The binder covered a surface of the laminin-binding fimbrial subunit ElfA, from Acinetobacter stercoris, made up of an extended strand, neighbouring strands and several loops. The target sequence may represent one domain of the protein.

Target: MRNIALFGLLLILINPLYAADGSITFKGKIIAQTCTINSGSRENINIDLPNVSEKTLKASGATPTTFVIHLTACTAGNKAKTYFEPGLTVDSTSGRLNNQATLNAARNVQVQILNNNNQPISITQQNQLNRDSQQISVDRLGNATMRYAAQYYANGASTEGMVATSVHYMVNYQ

Starting design, a 65-residue minibinder: SEITFSNLFIMIMEKIKEYKKKGYRNFKLEHNGKDLSDGRITSFFLKDKLKDGDEVTLTLTKKKA

This is the structural model for those sequences.
Amino acid sequence: MRNIALFGLLLILINPLYAADGSITFKGKIIAQTCTINSGSRENINIDLPNVSEKTLKASGATPTTFVIHLTACTAGNKAKTYFEPGLTVDSTSGRLNNQATLNAARNVQVQILNNNNQPISITQQNQLNRDSQQISVDRLGNATMRYAAQYYANGASTEGMVATSVHYMVNYQ
Amino acid sequence: SEITFSNLFIMIMEKIKEYKKKGYRNFKLEHNGKDLSDGRITSFFLKDKLKDGDEVTLTLTKKKA
């Protein structure tokens, strides 16, 4: 909602469907995709971060915890990106992950996912795939490794404690 | 046109976000007249309900709150 108002206003003014009551329909037909996610049987990643301590808070954040998503049995030469789903664990305003720790949980702490350039991925941002995600090519053996990191984010007066979260994801495969 | 499941799911999520900004407050996702949207649009849920060759329709409507 920012002050790209000139460009946004032009898009609004050019779109006559804005003035009409009714509905808009999109249709799609599903085709097969051949690629295996080999980092587990689920397209869900559980992320456990080091406990938030006073030392960690004083050092201006924690070292990111790396994780990987492995693909196998893919078509060589194809491209892949990860799309992190805005589900129940995601703060819809910030696009960061909420702390799901149940015992001795750190308060006022969220988790942000970083791409391979250590830049944040906003899970709820429009065009996540083209703005924040990273593209990896499948090698000649049909394999790819996508590297990410998770880092806690302090929302003001954070308290010490445990940080744990999870996120569902999809591999966008072309 | 033909589309992979992952690309279809992402398109659905992006269209819902885009059109909410334009005042479309209700959406319905259907396959063969069966409503797949009950407030939970996740990839795991839809993978269980959809298969290759299925056609899916997303309808977005403007309704007064």

The binder's third strand paired with the target backbone from Gly22 to Ile30, and its first strand with target Lys29 and Ile31. Its first helix lay across target Phe26, Tyr83, Glu85 and Met170. All structures and effects on binding described here were model predictions, and none was measured. Substitutions always refer to the binder.

## Mutant 1: position 9

Phe9→Asp was predicted to impair binding. The phenylalanine, in the first helix, had rested against target Glu85 and Met170, and the mutant could not be placed reliably on the target. A carboxylate presumably made poor contact with methionine and repelled the glutamate. The starting design was retained.

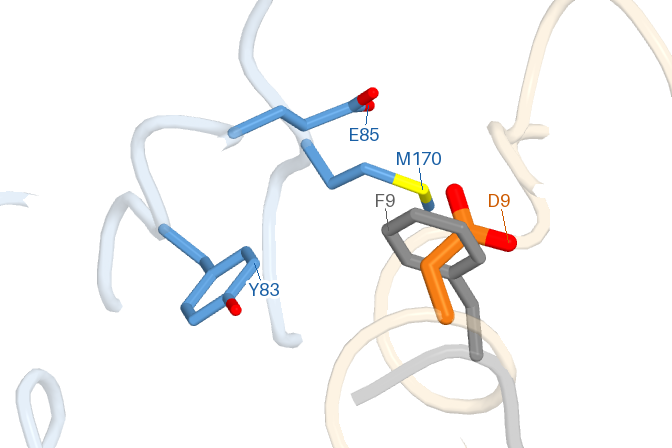
Phe9→Asp, overlaid on the earlier pose near target Tyr83, Glu85 and Met170, with the old side chain gray, the new one orange and target residues blue. Only one of the repeated predictions is pictured each time, with dashes for its possible hydrogen bonds; the description keeps to bonds found in a majority of the models.

## Mutant 2: positions 8 and 9

Our model estimated that Leu8→Ile/Phe9→Leu diminished binding. Leu8 had touched target Ile30, but again no dependable pose emerged. Both replacements were hydrophobic, suggesting that shape also mattered on this helix face, although their effects could not be separated. Neither was kept.

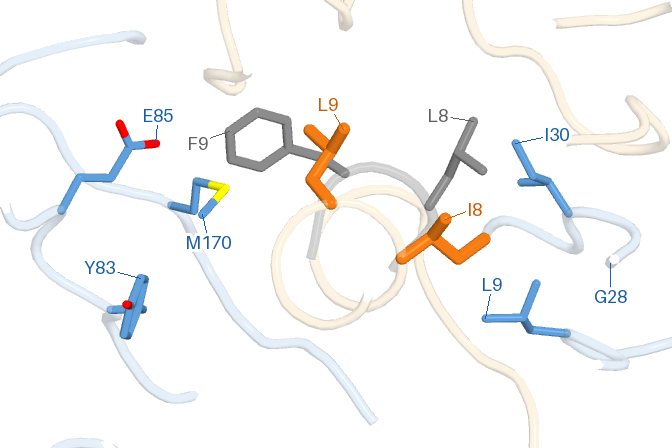
Leu8→Ile/Phe9→Leu near target Ile30, Tyr83, Glu85 and Met170.

## Mutant 3: positions 58 and 62

With Leu58→Phe/Lys62→Ala, the modelled association seemed to improve. Both third-strand positions kept their backbone hydrogen bonds, to target Phe26 and Gly22 respectively. Binder Leu8, Met11 and Ile12 now packed against Phe26, while Tyr19 left it and Leu8 left target Ile30. Fuller burial of the Phe26 ring may explain the gain. This mutant became the best design so far.

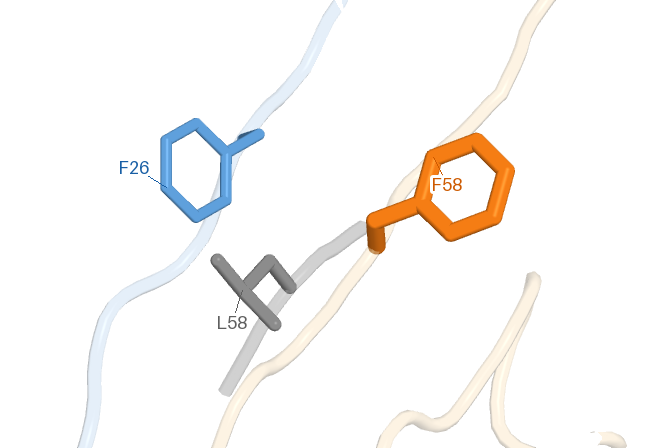
Leu58→Phe beside target Phe26.

## Mutant 4: position 18

Glu18→Gln made no appreciable difference to predicted binding. The glutamate, in the first helix, had leaned on target Gln126, which the glutamine only grazed. Neither that contact nor the charge appeared important, and mutant 3 remained the reference.

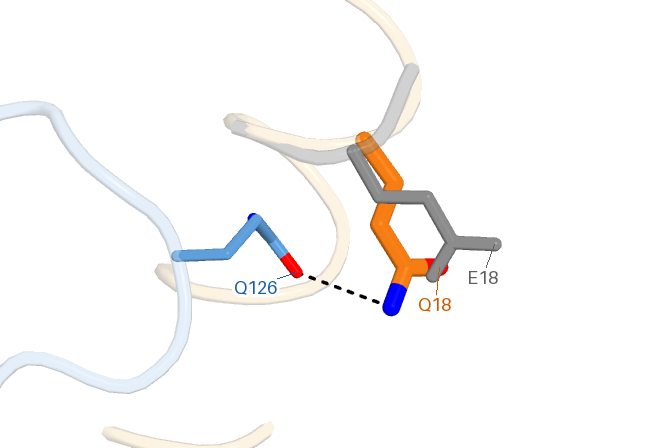
Glu18→Gln beside target Gln126.

## Mutant 5: positions 3, 18 and 58

Our model estimated that Ile3→Tyr/Glu18→Gln/Phe58→Leu boosted binding. In the first strand, Tyr3 preserved the backbone bonds to target Lys29 and Ile31 and added packing against Gly28, where the absence of a side chain could leave room for a ring. The restored Leu58 still contacted target Phe26, and binder Tyr19 gained a hydrogen bond to the backbone of target Ser23. Glu18→Gln had been neutral alone, but the other contributions were unresolved. All three were carried forward.

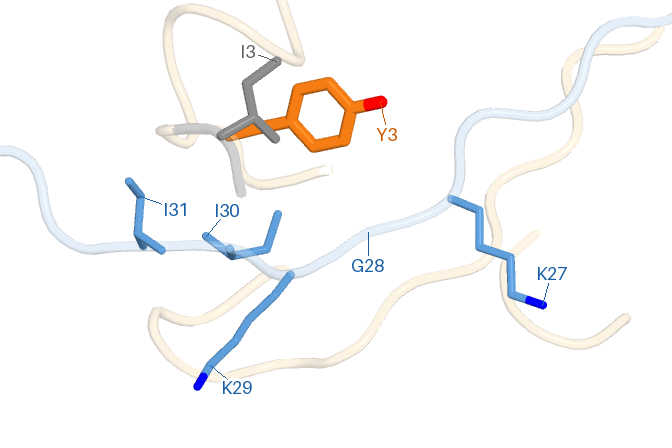
Ile3→Tyr beside the target strand from Lys27 to Ile31.

## Mutant 6: positions 5, 14 and 52

With Phe5→Arg/Glu14→Met/Asp52→Gly, the computed association deteriorated sharply. In the first helix, Arg5 lay against target Ile30, whereas the phenylalanine had contacted Met170. Position 14 was marginal to the interface before and after, and the glycine in the loop gave up close packing with target Ala32. A charge beside nonpolar surface and a looser loop were both plausible causes. The mutant was discarded.

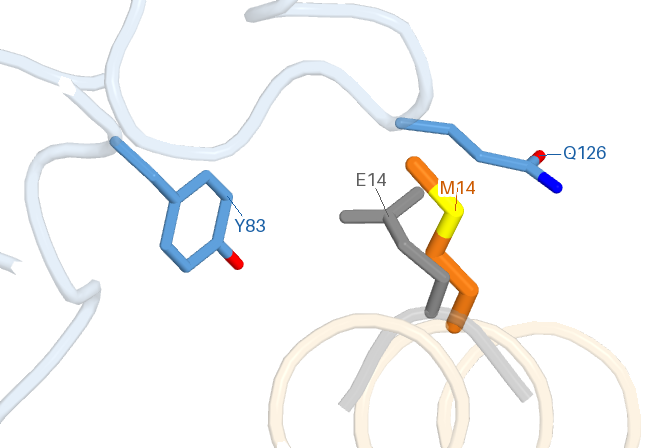
Glu14→Met near target Tyr83 and Gln126.

## Mutant 7: position 53

Gly53→Lys was expected to impair binding. At the start of the third strand, the glycine had formed a backbone hydrogen bond with target Ile30, which the lysine hardly reached. Binder Asn7 also lost its bonds to target Asn172 and Tyr173. Glycine may have permitted a backbone conformation unfavourable to lysine, and it was retained.

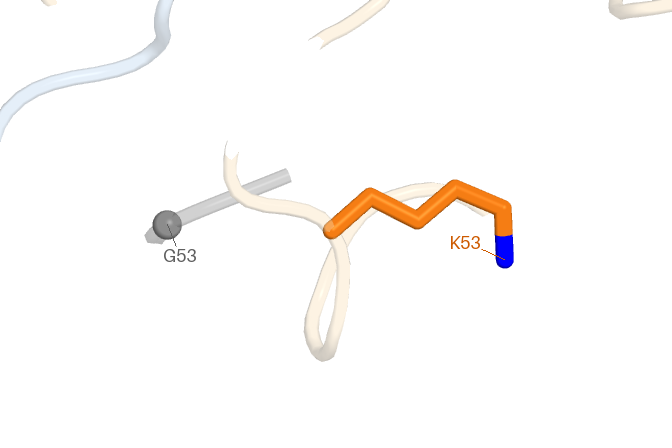
Gly53→Lys, with the old binder overlaid on the new pose and no target residue close enough to draw.

## Mutant 8: positions 6, 9 and 56

Our model estimated that Ser6→Gly/Phe9→Ile/Val56→Glu greatly diminished binding. Gly6 scarcely reached target Met170, and Ile9 lost the phenylalanine's contacts with Glu85 and Met170. In the third strand, Glu56 kept the backbone bond to target Gly28 but lost the valine's packing on Ile30. Each substitution thus reduced side-chain packing, which probably accounted for their combined cost. None was kept.

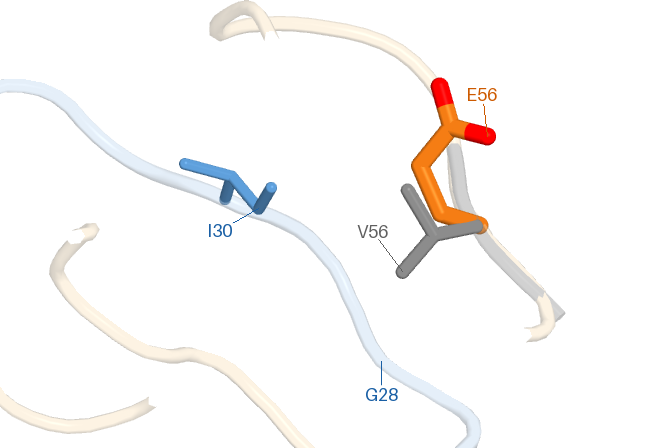
Val56→Glu near target Gly28 and Ile30.

## Mutant 9: positions 3, 5 and 62

With Tyr3→Ile/Phe5→Pro/Ala62→Lys, the predicted association deteriorated severely, and no credible pose remained. Ile3 and Lys62 had both paired with the target in the starting design, so suspicion fell on the proline. It removed the ring beside target Met170 and may have constrained the start of the helix, but it was not tested alone. Mutant 5 remained the best design so far.

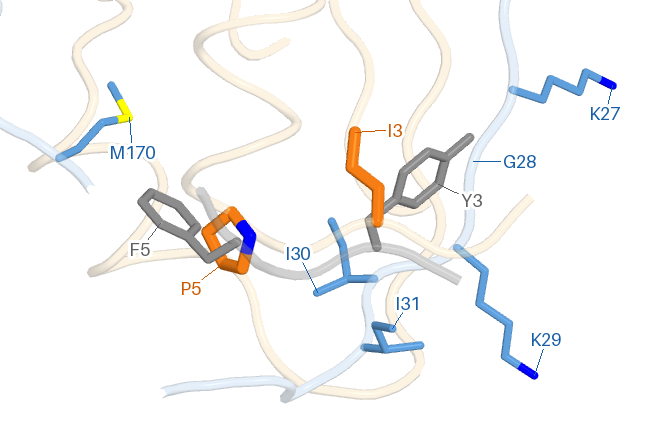
Tyr3→Ile and Phe5→Pro near target Lys27 to Ile31 and Met170.

## Mutant 10: position 30

Glu30→Asp left predicted binding essentially unchanged. Neither residue made lasting contact with the target from this second-strand position, and the charge was conserved. The substitution was not adopted.

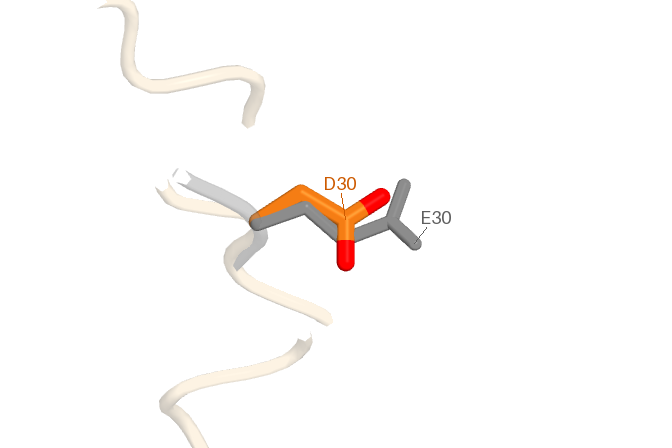
Glu30→Asp, with no target residue close enough to draw.

## Mutant 11: positions 55 and 60

Our model estimated that Glu55→Asp/Leu60→Trp greatly diminished binding. The third strand slid along the target, so that binder Val56 paired with Phe26 instead of Gly28, and Leu58 with Ile24 instead of Phe26. Trp60 bonded to the backbone of target Asp21 and Gly22, while Asp55 exchanged packing on target Lys29 for a salt bridge with Lys27. The bulky indole may not have fitted the original register, and the new contacts evidently did not compensate. Both substitutions were dropped.

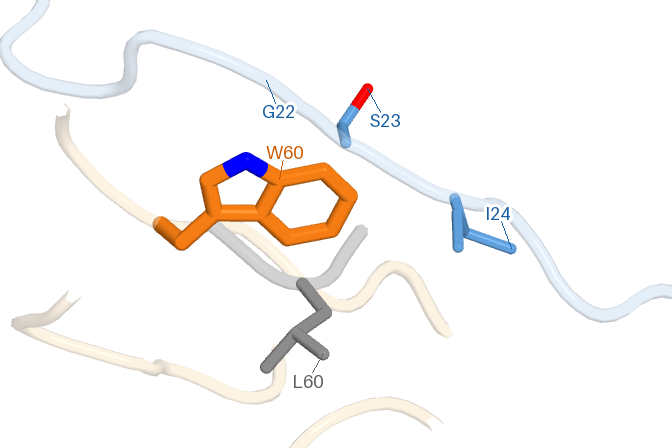
Leu60→Trp near target Gly22, Ser23 and Ile24, with the old binder overlaid on the new pose.

## Mutant 12: positions 6, 19 and 58

With Ser6→Asn/Tyr19→Arg/Leu58→Ala, the modelled association seemed to deteriorate markedly. Asn6 added a hydrogen bond to the backbone of target Val171, but Arg19 lost the tyrosine's contacts with target Gly22 and Ser23. Ala58 kept its backbone bond to target Phe26 but no longer packed against it, and neither did binder Ile12. These losses probably outweighed the new bond, and the mutant was set aside.

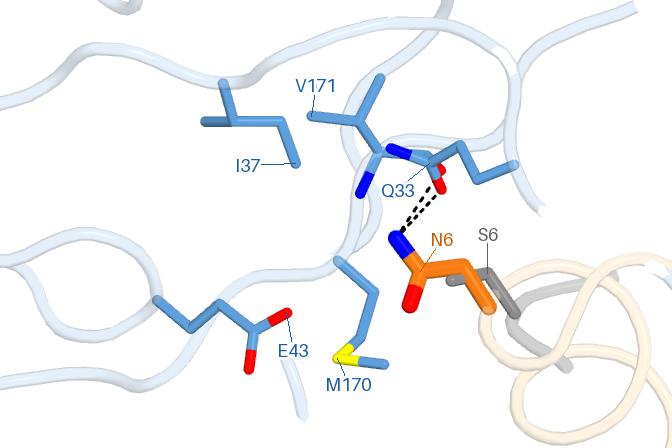
Ser6→Asn near target Gln33, Ile37, Met170 and Val171.

## Mutant 13: positions 3, 13 and 60

Tyr3→Ile/Met13→Leu/Leu60→Ile had little net effect on predicted binding. Ile3 gave up packing on target Gly28, helix residue 13 moved from target Pro86 to Tyr83 and Leu129, and residue 60 moved from target Ile24 to Phe26. The strand pairing survived, and the hydrophobic contacts may simply have offset one another. Mutant 5 was retained.

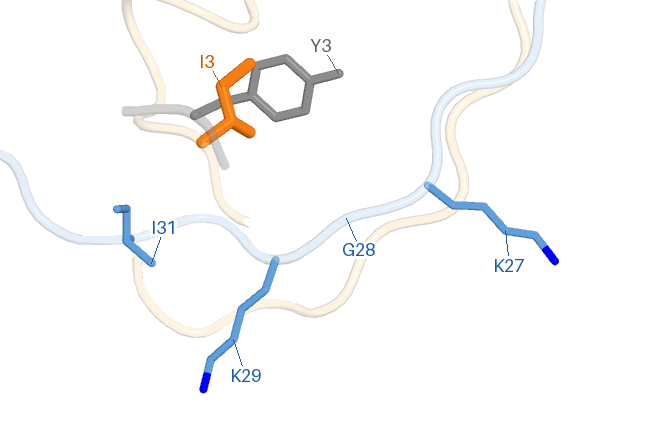
Tyr3→Ile near target Lys27, Gly28, Lys29 and Ile31.

## Mutant 14: position 45

Our model estimated that Phe45→Leu boosted binding. Neither side chain at this position in the second helix consistently touched the target, so the contacts did not explain the gain. An effect on the binder's own packing was possible. The substitution was carried forward.

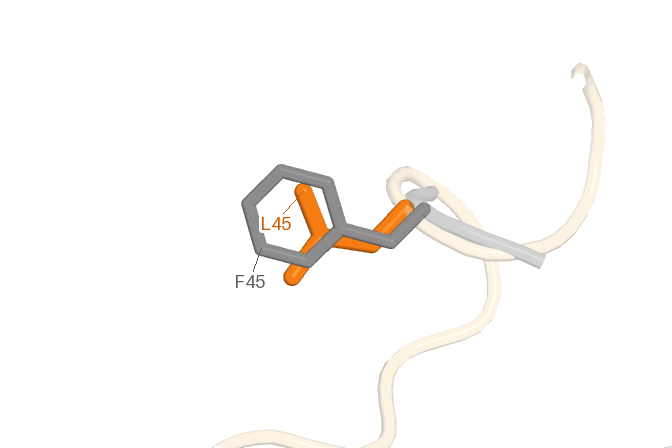
Phe45→Leu, with no target residue close enough to draw.

## Mutant 15: position 6

With Ser6→Asp, the predicted association improved. The aspartate kept the serine's contact with target Met170 and added a salt bridge to Arg42 and a hydrogen bond to the Val171 backbone, although binder Ile10 lost contact with target Leu129. Asparagine had made the same hydrogen bond in mutant 12, but lacked the charge to complement Arg42. These polar contacts were the likely source of the gain, and this became the best design so far.

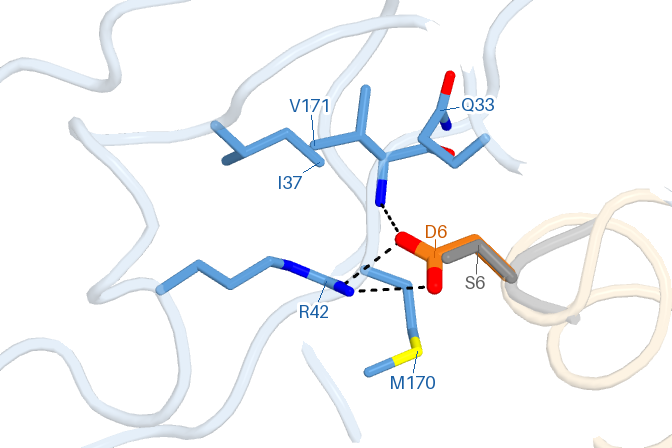
Ser6→Asp near target Arg42, Met170 and Val171.

## Mutant 16: positions 17 and 56

Lys17→Met/Val56→Phe made no clear difference to predicted binding. In the first helix, Met17 traded the lysine's hydrogen bond to the backbone of target Ile123 for packing on Pro86. Phe56 spread along the target from Phe26 to Ile30, but binder Leu8 lost contact with both of those residues. The ring may merely have replaced existing packing, and neither substitution was kept.

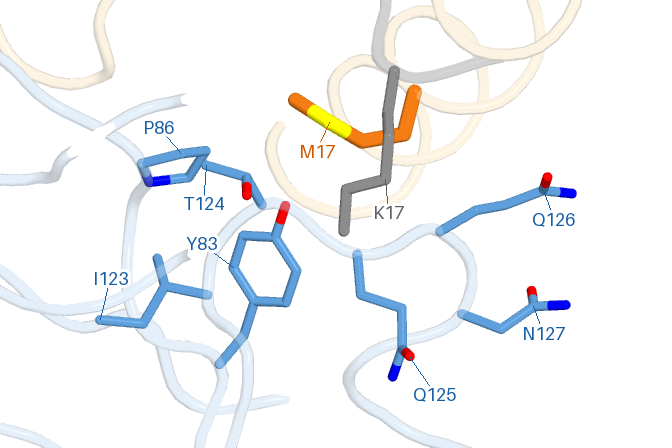
Lys17→Met near target Pro86, Ile123, Thr124 and Gln126.

## The resulting design

Mutant 15 was the best design overall, carrying Ile3→Tyr/Ser6→Asp/Glu18→Gln/Phe45→Leu/Lys62→Ala. Its interface was modelled with confidence, and it was predicted to bind far better than the starting design.

Final sequence: SEYTFDNLFIMIMEKIKQYKKKGYRNFKLEHNGKDLSDGRITSFLLKDKLKDGDEVTLTLTAKKA

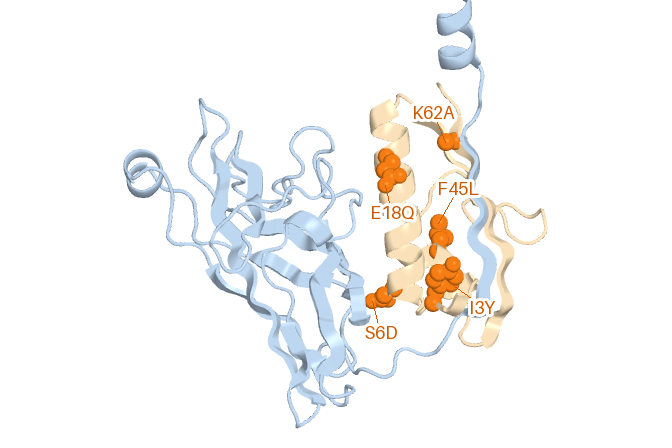
The final complex, with the target pale blue, the binder pale orange and side chains that differ from the start shown as orange spheres.

The predictions favoured a binder that paired in register with the target strand from Gly22 to Ile31, with glycine at position 53 and hydrophobic side chains at 56, 58 and 60. These side chains, together with binder Leu8, Met11 and Ile12, covered target Ile24, Phe26 and Ile30. On the first helix, the predictions favoured aspartate at position 6, facing target Arg42, and phenylalanine at 9, against target Glu85 and Met170. Leucine was preferred at 45 for reasons that remained unclear. Tyr3 and Ala62 entered only alongside other substitutions, so their individual value was uncertain.

Aspartate at position 9 and lysine at 53 were each disfavoured alone. Evidence from combined substitutions also argued against replacing Phe5 or Tyr19, putting aliphatic residues at 9, or introducing glutamate at 56, alanine at 58 or tryptophan at 60.